Supplementary Note: Mutations in a nanobody directed at a PTS EIIA type-4 domain-containing protein

The target was a PTS EIIA type-4 domain-containing protein, and the binder was a nanobody of 118 residues. Both are numbered sequentially along the chains shown.

Target sequence: MKRILIIASHEKMADGMKDTLNFISGGIQETIALSAYVDNRPVEEAVDEVMDGFEGEDEVVVLTDLMVGSVNQKFFKYRTRPHTHIVSGMNLPLAFQIAMEPQGKYITEERMKEIIETAKEELKYVNEVSNDEDEEDE

Starting nanobody: QVQLVESGGGLVQPGGSLRLSCVASGFTISGTVINWFRQAPGKEREFVAGVNFRINLIYYADSVKGRFTVSRDDAKNTVYLQMNSLKPEDTGVYYCKRAGYNPDRNLWGQGTQVTVSS

A model of the two together, with the target as the first chain:
Amino acid sequence: MKRILIIASHEKMADGMKDTLNFISGGIQETIALSAYVDNRPVEEAVDEVMDGFEGEDEVVVLTDLMVGSVNQKFFKYRTRPHTHIVSGMNLPLAFQIAMEPQGKYITEERMKEIIETAKEELKYVNEVSNDEDEEDE
Amino acid sequence: QVQLVESGGGLVQPGGSLRLSCVASGFTISGTVINWFRQAPGKEREFVAGVNFRINLIYYADSVKGRFTVSRDDAKNTVYLQMNSLKPEDTGVYYCKRAGYNPDRNLWGQGTQVTVSS
């Protein structure tokens, strides 16, 4: 079994996030970008086609742009699929941490929640950050 | 002839240290991404640590953060992986990989065995 990261968005955000993730990491995680509304294809068809391409034991992590949006809505039915995580409101640190997670081991719900909390901490109001907190080059 | 050659593996007791080397030939490591992976028997390769030389970013898997350190020697065209506080679960074959612009141009080393006896 393998992990596939799906980055899905309205417009080209997903392509940009995938490209940035691969640029930074050197492509350590197999990633599919689904950029909806860039053509006339119905969003639900694009989502279903991507999701149909996985084996039942594959781990699928879906990152979407907006919780209350048509892209996330079309993925919502897949939240009950085995080995599937859906996270809305993505940022690059979230995608990067998922890419670094060990292959061949399913991410547990508890681990996914830890990853999400860490990714939320990257939303910082930099004007309030002290100089003592800017050491890390990661 | 473009290649990566790993060395420095061996047998070590838990709590011990090893330093792995990844020597590049046929290209310079500056401006590239070099990632370390490991593979335990019967398991898939897993990411360990990496460096993007273009933006000077070093990053680690959580399982090794604080114990492993990546460094480089540009004059020797070499990336190092310093592994401290080694645990039996660190056992495996360690590979360095250069990311290609095209996935078909990814370059892997042959690997070096690390064994941490329990």
């Amino acid at each position: 079994m393998k992990r596939i990261l799906i980055i899905a968005s309205h417009e080209k955000m997903a392509d940009g996030m995938k490209d940035t993730l691969n640029f930074i990491s050197g492509g350590i995680q197999e990633t599919i970008a689904l950029s909806a509304y860039v053509d006339n294809r119905p969003v639900e068809e694009a989502v279903d086609e991507v999701m149909d391409g996985f084996e039942g034991e594959d781990e699928v992590v879906v990152l979407t742009d907006l919780m209350v949006g048509s892209v996330n809505q079309k993925f919502f039915k897949y939240r009950t699929r085995p080995h599937t995580h859906i996270v809305s409101g993505m940022n690059l640190p979230l995608a990067f941490q998922i890419a670094m997670e060990p292959q061949g081991k399913y991410i547990t719900e508890e681990r996914m929640k830890e990853i999400i909390e860490t990714a939320k901490e990257e939303l910082k109001y930099v004007n309030e950050v002290s100089n003592d907190e800017d050491e890390e080059d990661e | 002839q473009v290649q990566l050659v790993e060395s420095g593996g061996g047998l070590v007791q838990p709590g011990g240290s090893l330093r792995l080397s990844c020597v590049a030939s046929g290209f310079t490591i500056s401006g590239t991404v070099i990632n370390w992976f490991r593979q335990a028997p019967g398991k898939e390769r897993e990411f360990v640590a990496g460096v993007n030389f273009r933006i000077n970013l070093i990053y680690y898997a959580d399982s090794v953060k604080g114990r492993f350190t990546v460094s480089r020697d540009d004059a020797k065209n070499t990336v190092y992986l310093q592994m401290n506080s080694l645990k039996p679960e660190d056992t495996g074959v360690y590979y360095c990989k250069r990311a290609g612009y095209n996935p078909d141009r990814n370059l892997w080393g042959q690997g070096t065995q690390v064994t941490v006896s329990s």

The structures and the binding outcomes in this note are all computed predictions, not measurements. In the starting model, the nanobody covered the end of a target helix (Phe23, Ile24, Ser25), the loop after it (Gly26, Ile28) and a second helix bearing Phe96 and Met100. Binder Val33 and Ala99 lay against Gly26, Phe37 and Phe47 against Ile28, and Phe47 also against Met100. Arg54 and Ile55 covered Phe23. The side chains of Asn35 and Tyr59 hydrogen-bonded to the backbone of Ser25, and that of Asn52 to the backbone of Phe23 and Ile24. Tyr59 also packed on Phe96 and Met100. Asp62 formed a salt bridge with Arg111, although the like-charged Glu101 was close by. This design was the first incumbent, the reference for each candidate until another replaced it.

The first candidate carried Gly100Ser, in CDR3, and was predicted to bind far worse than the incumbent, which was retained. Gly100 had made no lasting contact with the target, and Ser100 was not placed reliably. The contacts therefore do not explain the size of the loss.

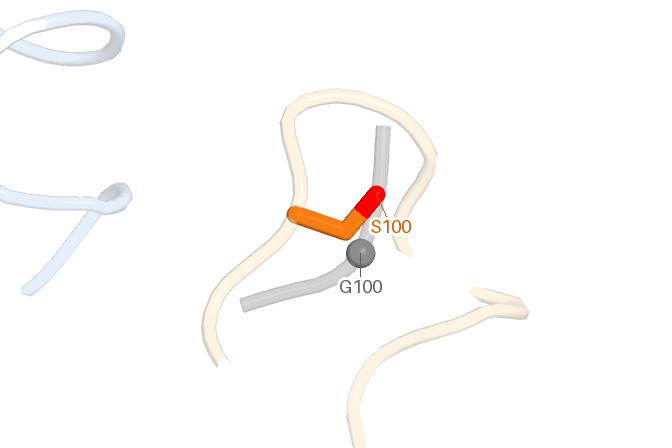
Close-up of Gly100Ser on the earlier design's pose, with the old side chain in gray and the new one in orange; no target residue, which would be blue, is close enough to be drawn. Each close-up shows one of several predicted models, with close polar atoms joined by dashes; some don't hold up in repeat predictions, and the text doesn't count them.

The next candidate, Leu57Ile in CDR2, was computed to be unfavorable, and the incumbent stayed. Leu57 had only grazed target Ile24 and Phe96, and Ile57 had no dependable placement. The two side chains are equally greasy and similar in size, so the difference may lie in their shape.

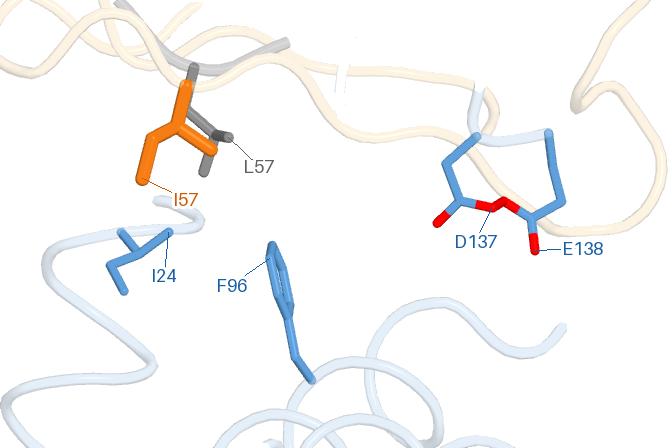
Close-up of Leu57Ile with target residues Ile24, Phe96, Asp137 and Glu138.

Asn35Asp/Ile58Tyr, joining a CDR1 mutation to one in CDR2, was predicted to impair binding severely and was not adopted. Asn35 had held the backbone of target Ser25 through its side chain, whereas Ile58 had no stable partner. Neither new residue could be placed with confidence. The negative charge of Asp35 may have suited this spot poorly, but the pair was not separated.

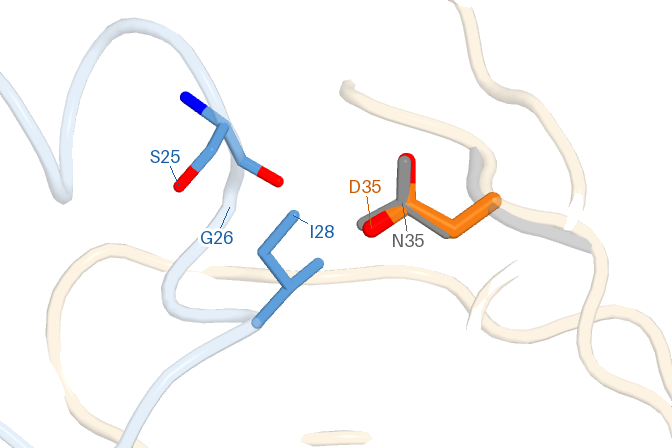
Close-up of Asn35Asp on the earlier design's pose, with target residues Ser25, Gly26 and Ile28.

Arg54Asn, in CDR2, was predicted to bind about as well as the incumbent, which was kept. Arg54 had packed on target Phe23, and the shorter Asn54 only skimmed it. Losing part of this contact apparently cost little, perhaps because a charged side chain gained little from an aromatic neighbor.

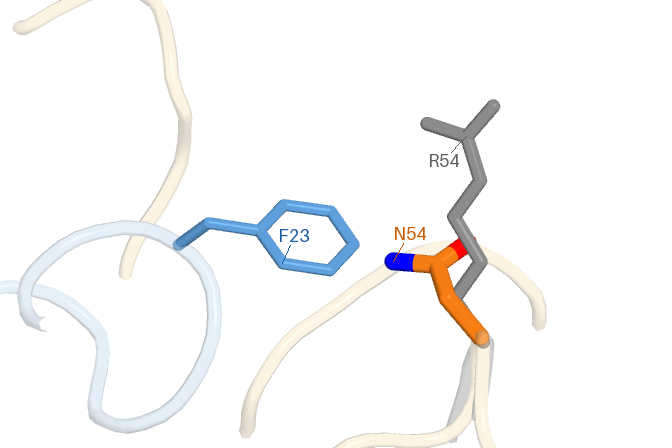
Close-up of Arg54Asn with target residue Phe23.

With Lys97Asn/Ala99Ser, both in CDR3, the candidate was predicted to bind far worse, and the incumbent remained in place. Lys97 had been at the margin of target Gly26 and Ala99 had packed against it; the replacements had no trustworthy position. Ser99 is slightly larger and more polar than alanine, which may have mattered, but the two mutations cannot be judged separately.

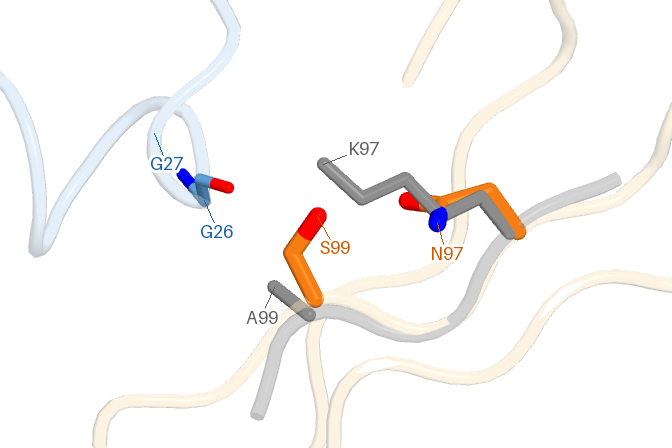
Close-up of Lys97Asn/Ala99Ser on the earlier design's pose, with target residues Gly26 and Gly27.

Tyr101Ser/Asn106Met, also in CDR3, was predicted to improve binding and became the new incumbent. None of the four side chains, old or new, had a steady contact with the target. The gain is thus unexplained by contacts and belongs to the pair.

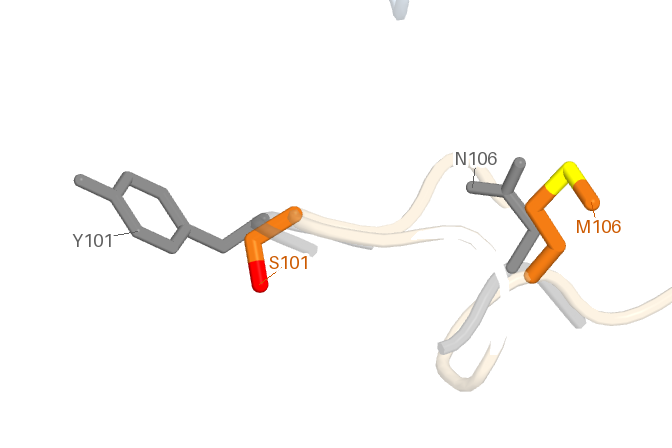
Close-up of Tyr101Ser/Asn106Met; no target residue is close enough to be drawn.

Tyr59Glu, in CDR2, was computed to be highly unfavorable, so the incumbent was unchanged. Tyr59 had hydrogen-bonded to the backbone of target Ser25 while its ring lay on Phe96 and Met100. No clear pose emerged for Glu59. A negative charge is probably a poor substitute for an aromatic ring beside two greasy residues.

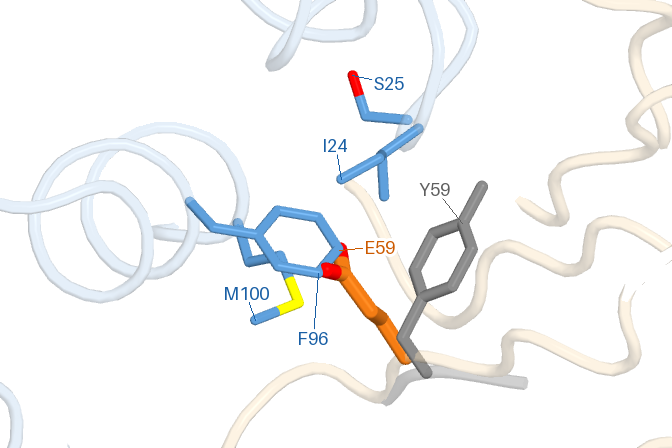
Close-up of Tyr59Glu on the earlier design's pose, with target residues Ile24, Ser25, Phe96 and Met100.

Ile55Pro, in the same loop, was predicted to bind far worse and was set aside. Ile55 had covered target Phe23, and Pro55 was left without a reliable placement. Proline is more rigid and offers less greasy surface, which may be why it did not serve here.

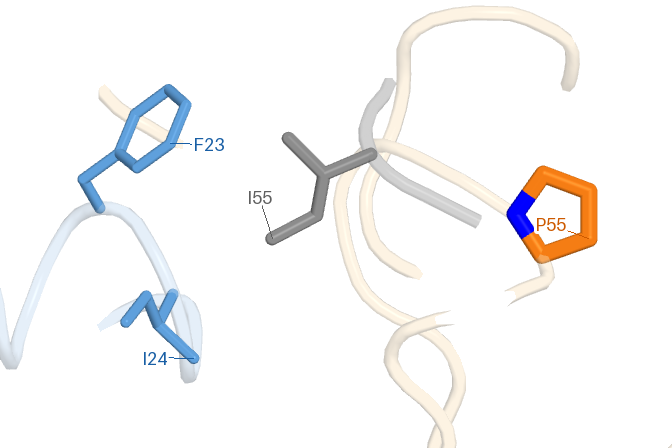
Close-up of Ile55Pro on the earlier design's pose, with target residues Phe23 and Ile24.

Arg54Gln was predicted to bind better than the incumbent and replaced it. Gln54 still packed on target Phe23, as Arg54 had. Glutamine is uncharged like the earlier Asn54 but longer, so it may have shed the charge without giving up the contact.

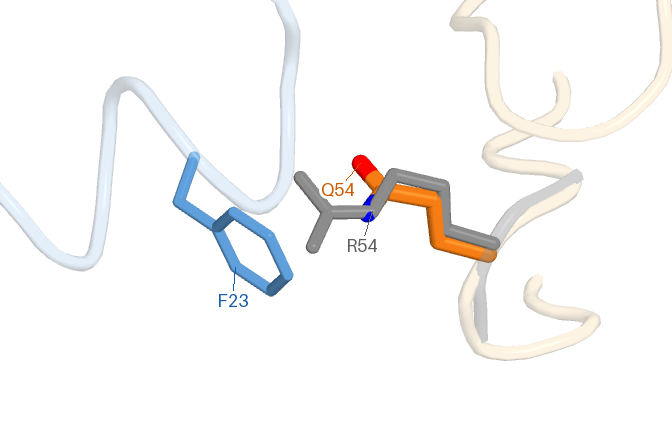
Close-up of Arg54Gln with target residue Phe23.

Tyr59Phe/Ala99Gly, in CDR2 and CDR3, was computed to be favorable, and this candidate was carried forward. Phe59 gave up the hydrogen bond to Ser25 but packed on Ser25, Phe96 and Met100 of the target, while Gly99 touched Gly26 only lightly. Elsewhere, Leu57 now packed on Phe96, and the backbone of Gly100 bonded to that of Gly26; Glu44 and Glu46 lost their contacts with Gly104 and Pro102. The added contacts may outweigh the lost ones, though the share of each mutation is unknown.

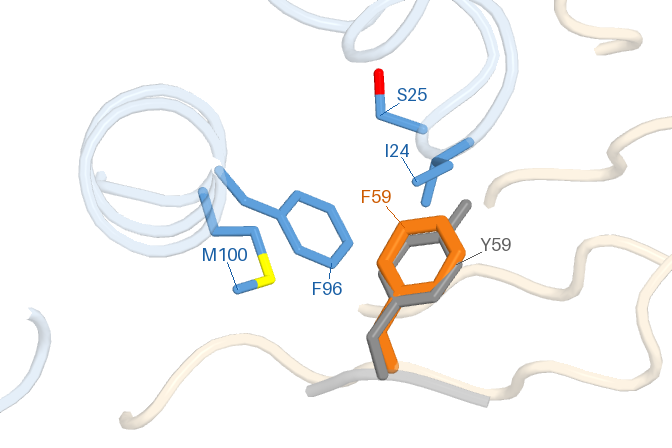
Close-up of Tyr59Phe with target residues Ile24, Ser25, Phe96 and Met100.

Asn52Ile/Gly100Val, again spanning CDR2 and CDR3, was predicted to impair binding greatly, and the incumbent was retained. The Asn52 side chain had bonded to the backbone of target Phe23 and Ile24, and the Gly100 backbone to Gly26. Neither replacement was placed confidently. Isoleucine's side chain cannot hydrogen-bond, a likely handicap at position 52, but Gly100Val may have contributed.

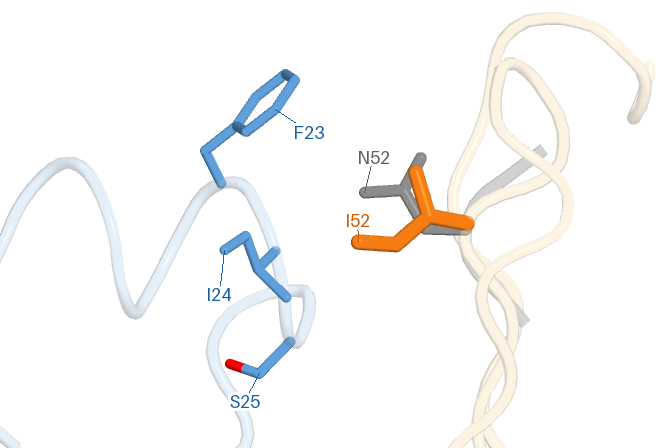
Close-up of Asn52Ile on the earlier design's pose, with target residues Phe23, Ile24 and Ser25.

Asn35Gly/Gly100Thr, in CDR1 and CDR3, was predicted to bind far worse and was not kept. In the incumbent, Asn35 bonded to the backbone of target Ser25 and packed on Ile28; Gly35, with no side chain, did neither. Thr100 preserved the backbone bond to Gly26. The loss at position 35 is therefore the likelier cause, though not an isolated one.

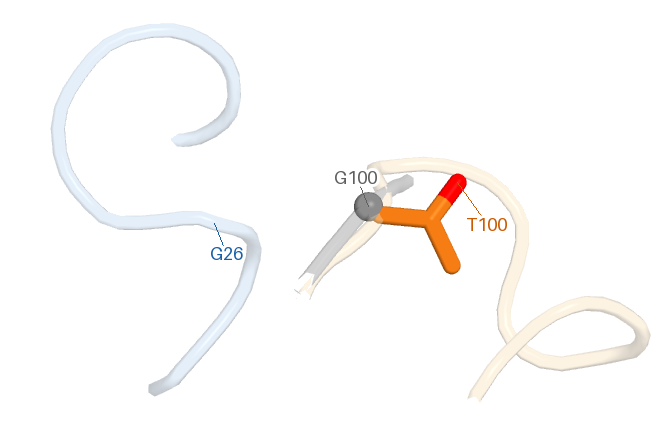
Close-up of Gly100Thr with target residue Gly26.

Gly99Ala, in CDR3, was predicted to leave binding essentially unchanged, and the incumbent stayed. Ala99 packed on target Gly26 where Gly99 had barely met it, but the backbone bond between Gly100 and Gly26 disappeared. The gain and the loss may have offset each other.

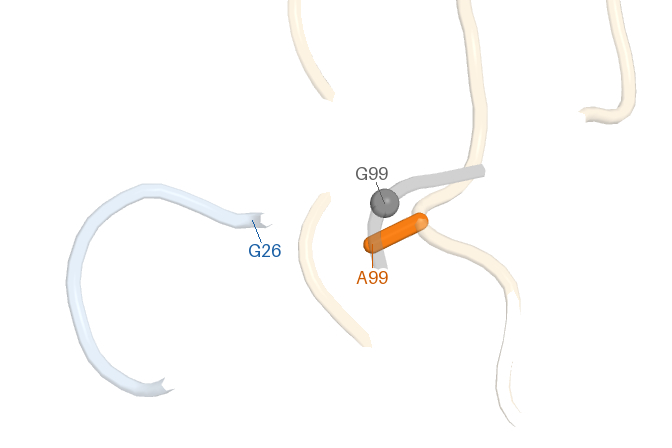
Close-up of Gly99Ala with target residue Gly26.

Ile58His/Gly99Tyr, in CDR2 and CDR3, was predicted to bind worse, leaving the incumbent in place. Ile58 had brushed target Glu138, and His58 held nothing steadily. Tyr99 packed on Asn22, Gly26 and Gly27, and the Lys97 side chain gained a hydrogen bond to the backbone of Gly26, while the Gly100 backbone bond was lost. These contacts do not readily account for the decline, and neither mutation can be singled out.

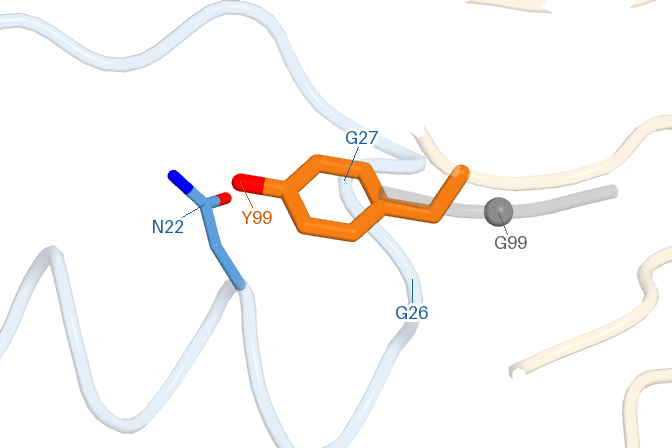
Close-up of Gly99Tyr with target residues Asn22, Gly26 and Gly27.

Gly100Ser, now tried beside Gly99, was predicted to bind better and became the incumbent. Ser100 kept the backbone bond to target Gly26, Glu44 packed on Gly104, and Met106 packed on Gly27. The same mutation had been computed as strongly unfavorable in the starting design, so its effect evidently depends on the surrounding residues.

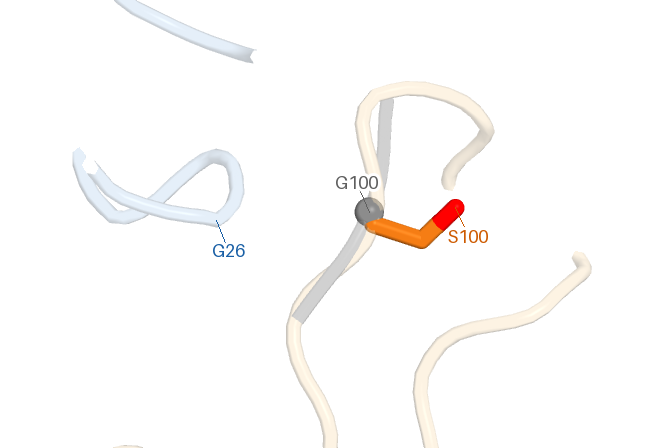
Close-up of Gly100Ser with target residue Gly26.

Phe59Tyr/Gly99Arg, in CDR2 and CDR3, was computed to be strongly unfavorable and was dropped. Phe59 had packed on target Ser25, Phe96 and Met100, and Gly99 had lain lightly by Gly26. Both new residues lacked a definite position. Tyr59 had been accommodated in the starting design, so the large, charged Arg99 may be the greater problem, but this was not tested alone.

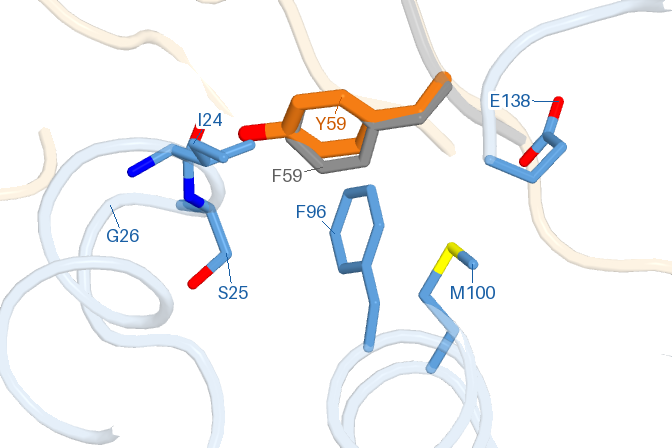
Close-up of Phe59Tyr on the earlier design's pose, with target residues Ile24, Ser25, Gly26, Phe96, Met100 and Glu138.

Gly99Ala, repeated beside Ser100, was predicted to bind far worse, and the incumbent was kept. Ala99 again packed on target Gly26, but Met106 lost Gly27. Beside Gly100 the same mutation had been neutral. Perhaps residues 99 and 100 cannot both carry a side chain comfortably, which would also fit the first candidate, where Ser100 stood beside Ala99.

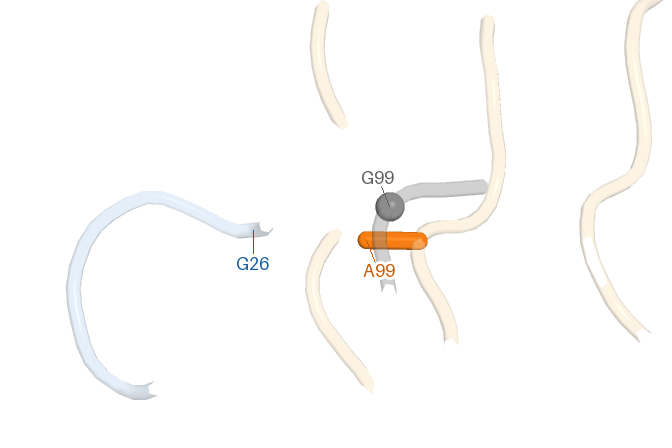
Close-up of Gly99Ala with target residue Gly26.

Phe59Leu/Gly99Asn, in CDR2 and CDR3, was predicted to impair binding badly, and the incumbent stood. Phe59 had packed on target Ser25, Phe96 and Met100; neither Leu59 nor Asn99 found a dependable placement. Leucine is greasy but lacks a ring, which may matter here, although Asn99 could equally be responsible.

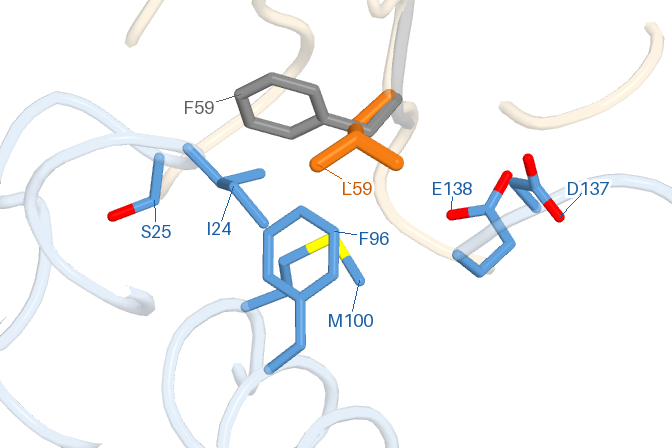
Close-up of Phe59Leu on the earlier design's pose, with target residues Ile24, Ser25, Phe96, Met100, Asp137 and Glu138.

The best design overall was therefore the one that gained Gly100Ser beside Gly99. It differed from the start by Arg54Gln/Tyr59Phe/Ala99Gly/Gly100Ser/Tyr101Ser/Asn106Met and was predicted to bind far better, with a confidently modelled interface.

Final nanobody: QVQLVESGGGLVQPGGSLRLSCVASGFTISGTVINWFRQAPGKEREFVAGVNFQINLIFYADSVKGRFTVSRDDAKNTVYLQMNSLKPEDTGVYYCKRGSSNPDRMLWGQGTQVTVSS

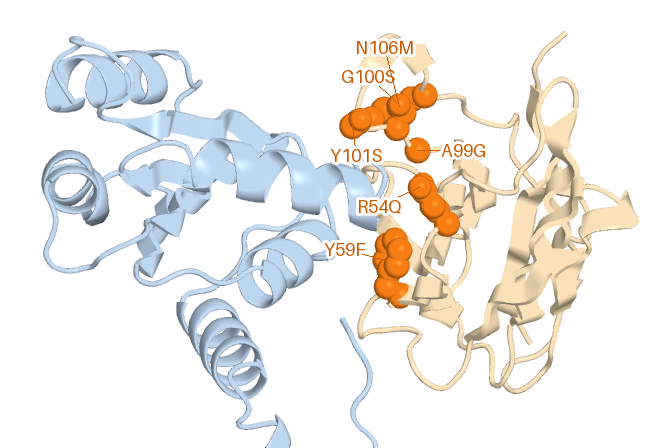
The whole final complex, with the target in pale blue, the binder in pale orange and the side chains that differ from the start as orange spheres.

Taken together, the predictions favor a binder that offers this target greasy and aromatic side chains, a few well-placed polar ones, and a slim CDR3 beside Gly26. At position 59, an aromatic residue suits Phe96 and Met100: phenylalanine served in the best design, and glutamate alone was strongly unfavorable. Leucine there failed only together with Asn99. Ile55 and Leu57 are best kept over Phe23 and Phe96, avoiding proline at 55 and isoleucine at 57. Position 54 favors a neutral side chain long enough to cover Phe23, such as glutamine. Asn35 and Asn52 appear valuable for bonding to the exposed backbone of Ser25, Phe23 and Ile24, though every replacement was tested within a pair. Position 99 is best left as glycine when serine occupies 100, and larger residues there appeared only in unfavorable pairs. Ser101 and Met106 helped as a pair for reasons the contacts do not show. Val33, Phe37, Phe47 and Asp62 were never varied; their modelled contacts with Gly26, Ile28, Met100 and Arg111 are reason to keep them, not proof that they are needed.